Fitting a helical minibinder to limonene-1,2-epoxide hydrolase

This site on bacterial limonene-1,2-epoxide hydrolase posed a mixed chemical problem. Its strands displayed valine, isoleucine and aromatic side chains, with charged groups among them and on the neighbouring loop and helix. A binder had to cover the greasy surface without cutting those charges off from water and leaving them unpaired. All structures and outcomes described here were computed from models of the interface, not measured.

Target sequence: MSVQEQIVYEVLEMWTRGQEETIQTWRDHCLPDFIWWNSGRGAVIGLEASIKKIEGMHEHLHFSYLKVPVKNFVSVGNVVIVERIDELYLEDGSLLQAVPVVGVVEFEGEKIKEWRDYCDDWVLKRQLQQKQ

Starting binder, 67 residues: SMTEEQLEALEALQAALTRTKKRFVESAKEAQETGDEAALEDAQEIAEELDELKEMIENVLDAADNS

Structure prediction before any mutation:
Amino acid sequence: MSVQEQIVYEVLEMWTRGQEETIQTWRDHCLPDFIWWNSGRGAVIGLEASIKKIEGMHEHLHFSYLKVPVKNFVSVGNVVIVERIDELYLEDGSLLQAVPVVGVVEFEGEKIKEWRDYCDDWVLKRQLQQKQ
Amino acid sequence: SMTEEQLEALEALQAALTRTKKRFVESAKEAQETGDEAALEDAQEIAEELDELKEMIENVLDAADNS
């Protein structure tokens, strides 16, 4: 497993642990001008802007924790392509939603330049609207 | 060169990209039916990007056959 692949696994693992751990891995591994792109939502430009977006996420989505089973991955040049499922759990351990995601992570050396997630997240948005 | 395990992962990822593309093609059809032009354009662009990713993987597979 390459260093770039190890970094992707570490970032995804820290997502499962919580907000503070996630933010720390992004600070450790992302460029200051990091771009966080999500299909249907567009780009967040800059590491600090991306961190601010994470800091609001648990409140807006009303989930307690994530599990992120990785299904497959491959490296092509400085790009890691990862297939995973983002599993959102409520505090009682019930599954709120499982979101299949293909992530495309572009590196500059050992730093992440851009993280692009391809998923159809409109189902999650509909669930949140129904629970208002 | 590339191991059997690596080839299987590339092929599985190709299949995953195909499934992901299908979801966005379906989203484009729904956007078209509801008249949401911005959503239609976004879903079509994403489907095209997924085709480019599939081509990237195909090129890696082709290089492995020729190495």

At the start, binder L10, L13, L17, L53, M56, I57 and V60 covered target V74, V76, I81, V102 and V104. Binder T20, I46 and L50 gathered around target Y118, while binder R19 and E49 formed salt bridges with target E83 and R116, respectively. Each design was made from the best so far, called the baseline, and compared with it.

1. With S27->Y and I57->M in place, predicted binding fell. Binder S27 had hydrogen-bonded to target D120 from the first helix, and binder I57 had rested on target I81 from the second. The variant could not be placed reliably, so its contacts offered no explanation. The starting design remained the baseline.

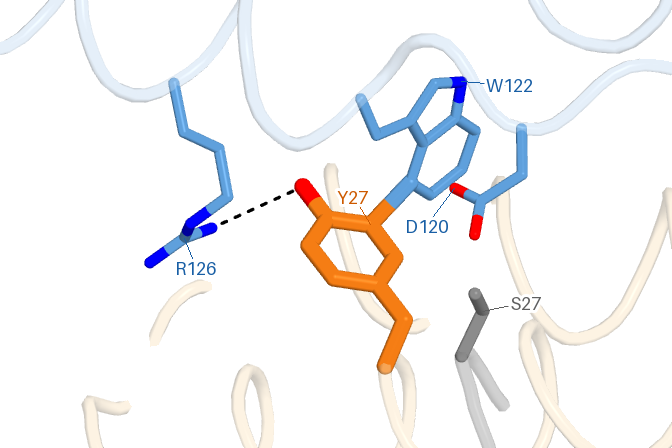
Binder S27->Y is shown near target D120, W122 and R126, with the old side chain gray, the new one orange and target residues blue. Dashes in these pictures mark polar contacts in a single prediction; the text counts only contacts that most of the models share.

2. According to the prediction, R23->E, E30->I and I46->L made the binder worse at holding the target. Binder E23 brought a negative charge close to target D120, a plausible source of repulsion. Binder I30 still met target W122, but binder L46 lost target Y118, and binder E49 lost its salt bridge. Any of these changes might have mattered, and none was kept.

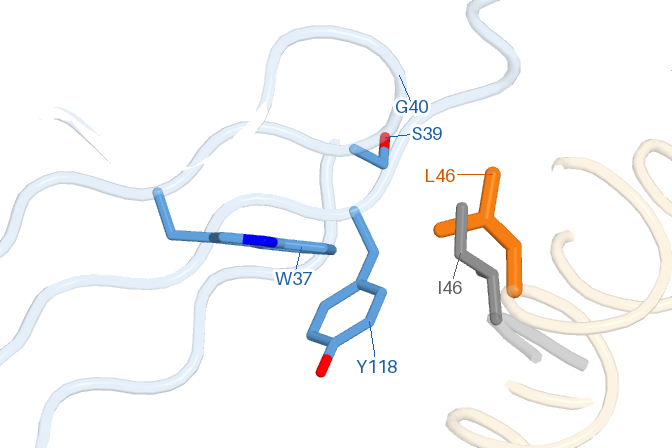
Binder I46->L is shown with target W37, S39, G40 and Y118.

3. The predicted consequence of L13->Y and F24->L was greatly weakened binding. Binder L13 had lain against target V74 and I81, and binder F24 against target loop residues S39, C119 and D120. No dependable arrangement emerged, leaving crowding at one position and loss of a ring at the other as conjectures. The baseline stood.

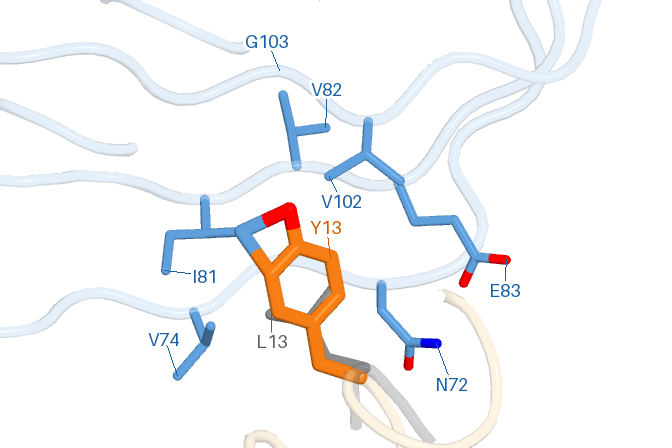
Binder L13->Y is shown among target V74, I81, E83 and V102.

4. Once the binder acquired A9->Q, L10->Y and L13->H, the modelled complex was far less stable. Both leucines had contacted target V74, while binder A9 had only grazed target N72 and F73. Rigid, more polar rings may have suited this patch poorly, but the variant's position was too uncertain to tell. All three were dropped.

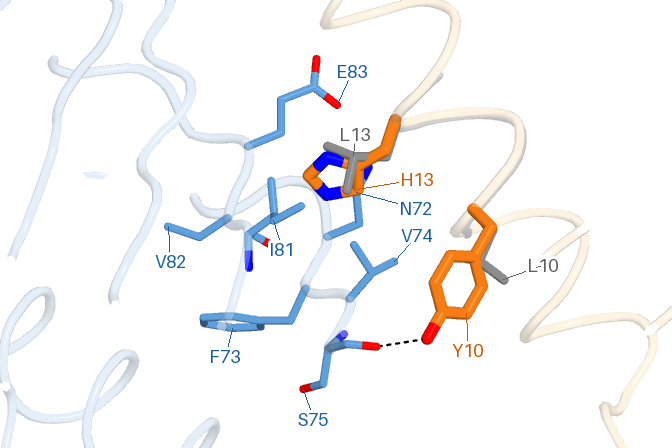
Binder L13->H and L10->Y are shown beside target F73, V74 and I81.

5. With A9->I, F24->Y and E30->V in place, computed binding declined. Binder Y24 hydrogen-bonded to target S39 and the backbone of target C119, but lacked the phenylalanine's contact with target D120. Binder position 30 let go of target W122, binder I9 made only glancing contact, and the binder shifted. The new hydrogen bonds apparently did not repay the lost packing, and the baseline stayed.

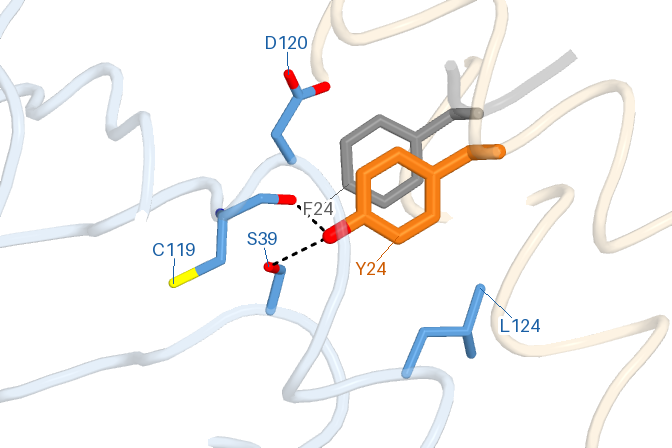
Binder F24->Y is shown with target S39, C119 and D120.

6. According to the prediction, A9->Q, L17->A and R23->S made the binder far better at holding the target. Binder Q9 reached target V74, which alanine had not. Binder S23 hydrogen-bonded to target D120, which arginine had merely brushed. Binder A17 largely withdrew from target V102, while binder L13 gained target F73 and V82. Smaller side chains may have let the first helix settle more snugly, though no substitution could be credited alone. All three entered the baseline.

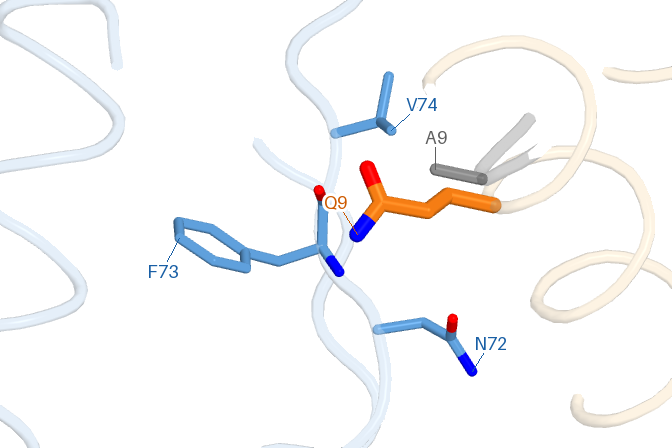
Binder A9->Q is shown beside target N72, F73 and V74.

7. The computed consequence of L10->M and L50->E was much weaker binding. Binder M10 kept target V74 and added target I81, but binder E50 scarcely reached target Y118, where leucine had packed. The binder shifted, and its T20 also lost that tyrosine. Placing a carboxylate in a nonpolar contact was the likelier culprit, since charges are costly to dehydrate. Neither substitution was retained.

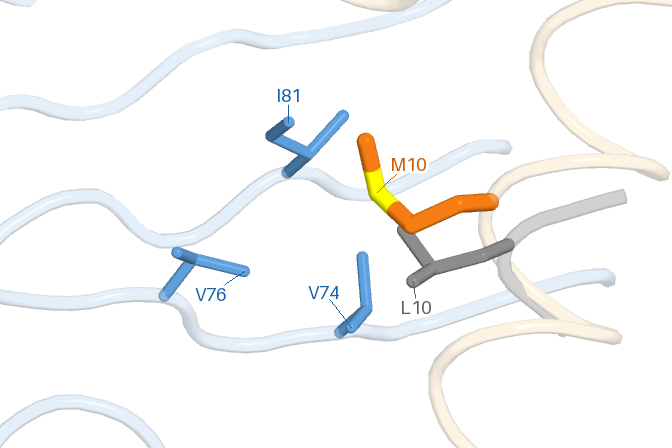
Binder L10->M is shown with target V74, V76 and I81.

8. When the binder took on L13->F and S23->K, the complex was predicted to be far less stable. Binder L13 had been nestled against target N72 to V74 and I81 to E83, and binder S23 had bonded to target D120. Both replacements were larger and may not have fitted, although no trustworthy placement confirmed this. The baseline was unchanged.

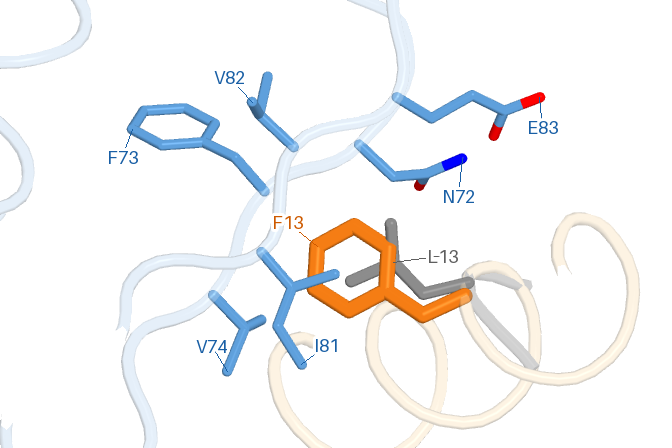
Binder L13->F, with the variant laid onto the earlier design's pose, is shown near target F73, V74 and I81.

9. With Q6->Y and S27->A in place, predicted binding stayed about level. Binder Y6 lay against target V74, which glutamine had only skimmed, and hydrogen-bonded to the backbone of target S75. Binder A27 gave up the serine's contact with target W122. A gain and a loss may have cancelled, or both may have been minor. The pair was not carried forward.

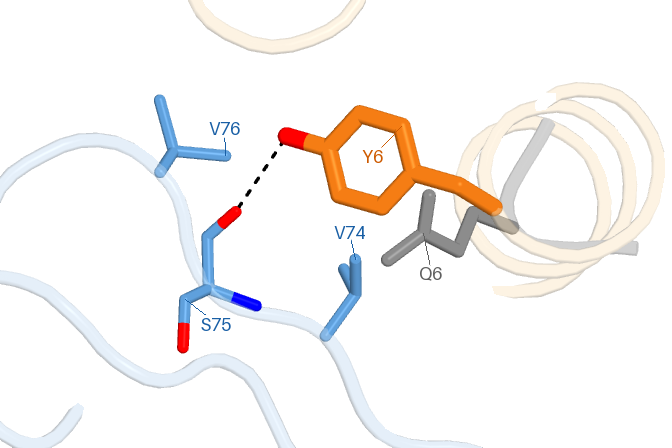
Binder Q6->Y is shown beside target V74, S75 and V76.

10. In the prediction, E30->Q, E49->D and M56->S made the binder much worse at holding the target. Binder D49 still touched target Y118 but lost the hydrogen bond to it and the salt bridge to target R116, probably because aspartate is one carbon shorter. Binder S56 lost the methionine's contact with target I81, while position 30 of the binder remained peripheral. The design was set aside.

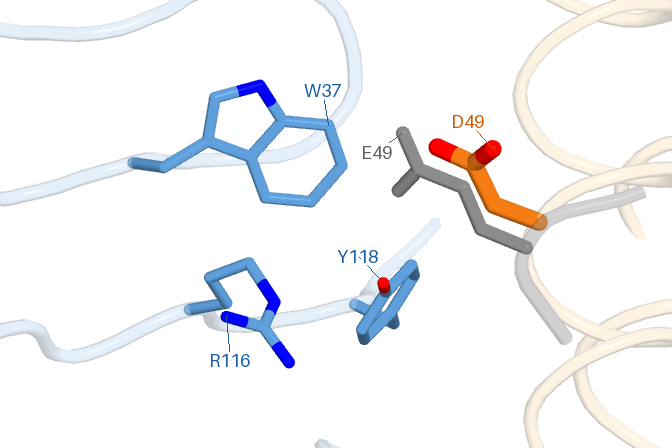
Binder E49->D is shown with target W37, R116 and Y118.

11. The expected consequence of L53->F and V60->L was sharply weakened binding. On the second helix, binder L53 had contacted target V104, and binder V60 had lightly touched target V76. Both substitutions added nonpolar bulk, which suggested a problem of shape, but the model gave no reliable geometry to inspect. The baseline held.

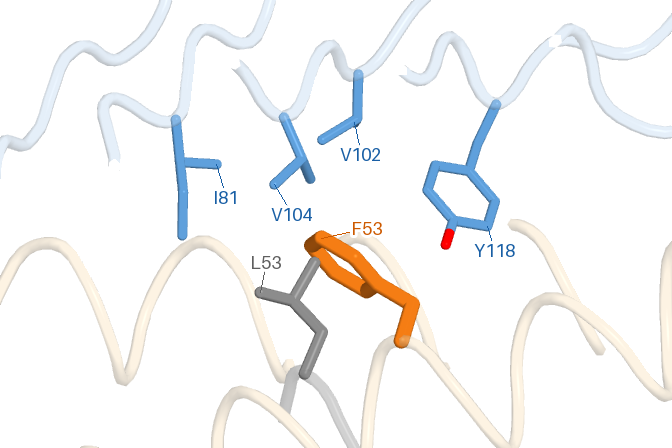
Binder L53->F is shown among target I81, V102, V104 and Y118.

12. Once the binder acquired M2->Y and E5->K, the modelled complex was more stable. In the binder's opening loop, Y2 turned methionine's faint contacts into packing against target V74 and a hydrogen bond to the backbone of target S75. Binder Q9 also gained target N72. Binder position 5 had no lasting contact before or after, so tyrosine seemed the likelier contributor, although it was not tested alone. Both joined the baseline.

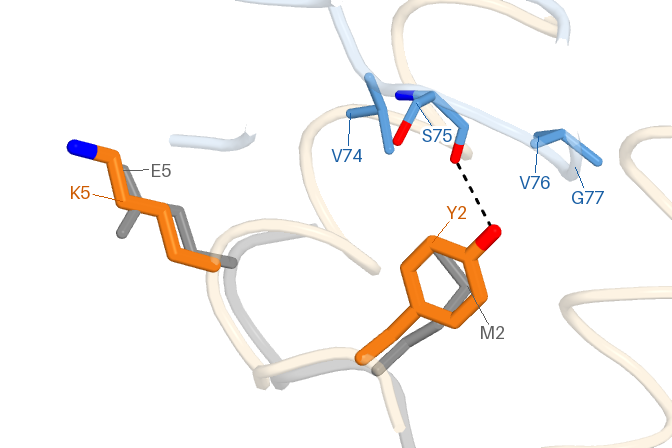
Binder M2->Y and E5->K are shown with target V74, S75, V76 and G77.

13. With L13->I and I57->L in place, predicted binding fell. Binder I13 no longer reached target V82 or E83, and binder L57 only brushed target I81, where isoleucine had packed. Binder Q9, F24 and L53 lost contacts too. Because leucine and isoleucine are isomers, the result pointed to side-chain branching rather than size. Neither substitution was kept.

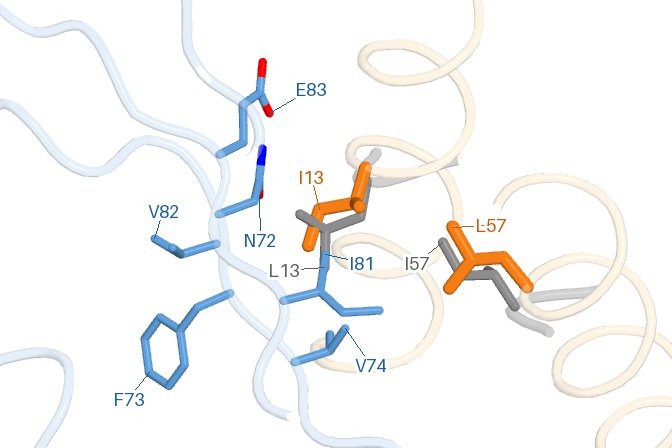
Binder L13->I and I57->L are shown near target V74, I81, V82 and E83.

14. According to the prediction, L13->Y and M56->I left the binder far worse at holding the target. Binder L13 had spanned neighbouring target strands, and binder M56 had covered target V76 and I81. The new contacts could not be established. The echo of design 3 cast suspicion on tyrosine, though each time it had a companion substitution. The baseline remained.

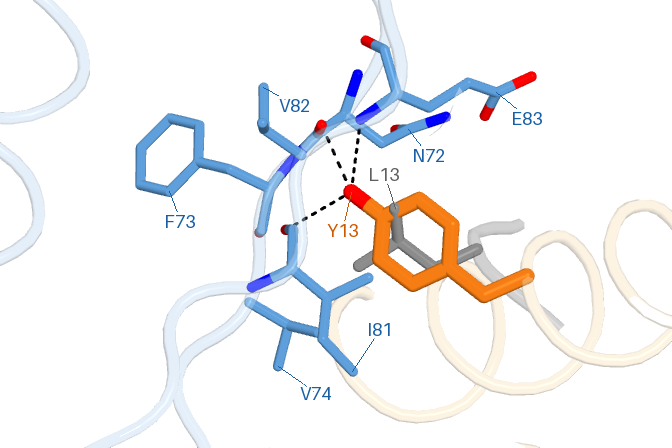
Binder L13->Y is shown with target N72, V74, I81 and E83.

15. The modelled consequence of R19->Q, I46->E and L50->N was greatly weakened binding. Binder Q19 lost the salt bridge to target E83, and binder N50 hardly met target Y118. Binder E46 exchanged target W37, S39 and Y118 for target G40 and a salt bridge with target K125. Far away, binder Y2 lost its hydrogen bond. The new ion pair seemingly could not offset these losses, and the design was discarded.

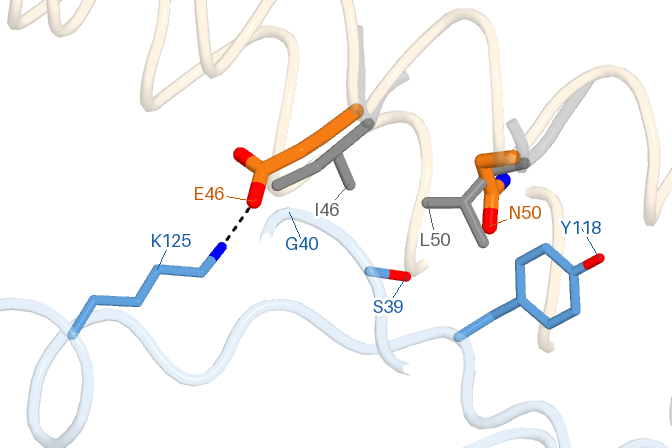
Binder I46->E and L50->N, with the old binder laid onto the new pose, are shown near target S39, G40, Y118 and K125.

16. When the binder took on L13->R and L50->W, the computed complex was far less stable. The leucines had rested on the target's strands, around V74 and at Y118 respectively. Arginine brought charge and tryptophan brought bulk, either of which might have disrupted that fit, but no credible placement was found. The baseline stood.

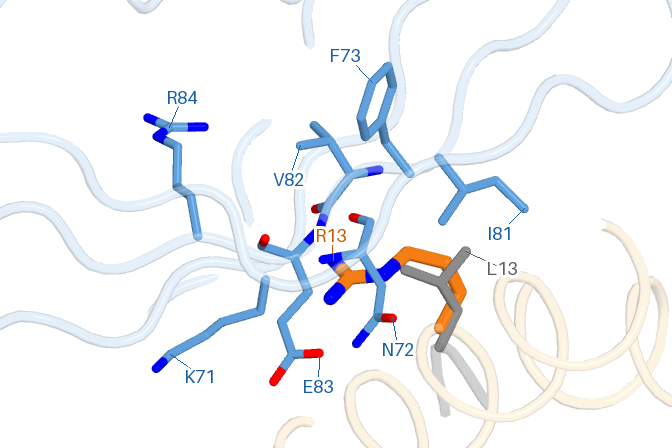
Binder L13->R, with the variant laid onto the earlier design's pose, is shown near target F73, I81, V82 and E83.

17. With A43->K and N59->D in place, predicted binding rose. Binder A43 had made no steady contact, whereas K43 formed salt bridges with target D120 and D121 and lay against target W122. Binder A31 and A39 also met that tryptophan, although binder E30 lost a hydrogen bond to it. Lysine's charged tip and nonpolar stem plausibly suited this acidic, aromatic corner. Binder position 59 stayed off the interface, but its effect was not isolated. Both were kept.

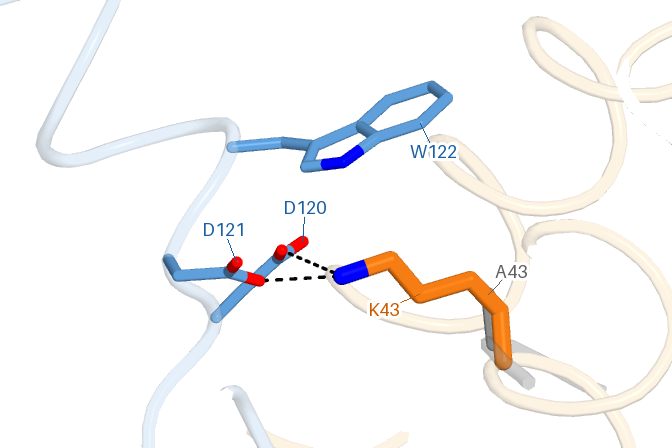
Binder A43->K is shown beside target D120, D121 and W122.

Design 17 was the best overall, with a confidently modelled interface and far better predicted binding than the start. It carried M2->Y, E5->K, A9->Q, L17->A, R23->S, A43->K and N59->D.

Final binder: SYTEKQLEQLEALQAAATRTKKSFVESAKEAQETGDEAALEDKQEIAEELDELKEMIEDVLDAADNS

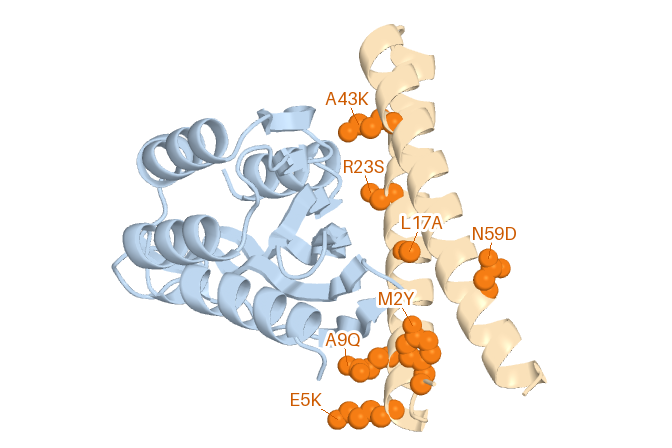
The whole final complex is shown with the target pale blue, the binder pale orange and side chains that differ from the start as orange spheres.

Over the target's strands, the predictions favored closely fitting aliphatic side chains: binder L10 and L13 around target V74, binder L53, M56 and I57 around target I81, and binder I46 and L50 at target Y118. Every design that replaced binder L13 fared worse, though none changed it alone. The better designs kept binder F24 against the target's loops, combined small side chains at binder positions 17 and 23, and extended coverage of target V74 with binder Q9 and Y2.

Around that core, the predictions favored polar partners of suitable reach: binder R19 for target E83, binder E49 for target R116, binder S23 for target D120, and binder K43 for target D120 and D121. With the caution that substitutions always came in groups, they argued against rings or charge at binder position 13, extra bulk at 53, acidic or strongly polar groups at 46 and 50, a shorter acid at 49, and a negative charge at 23 facing target D120.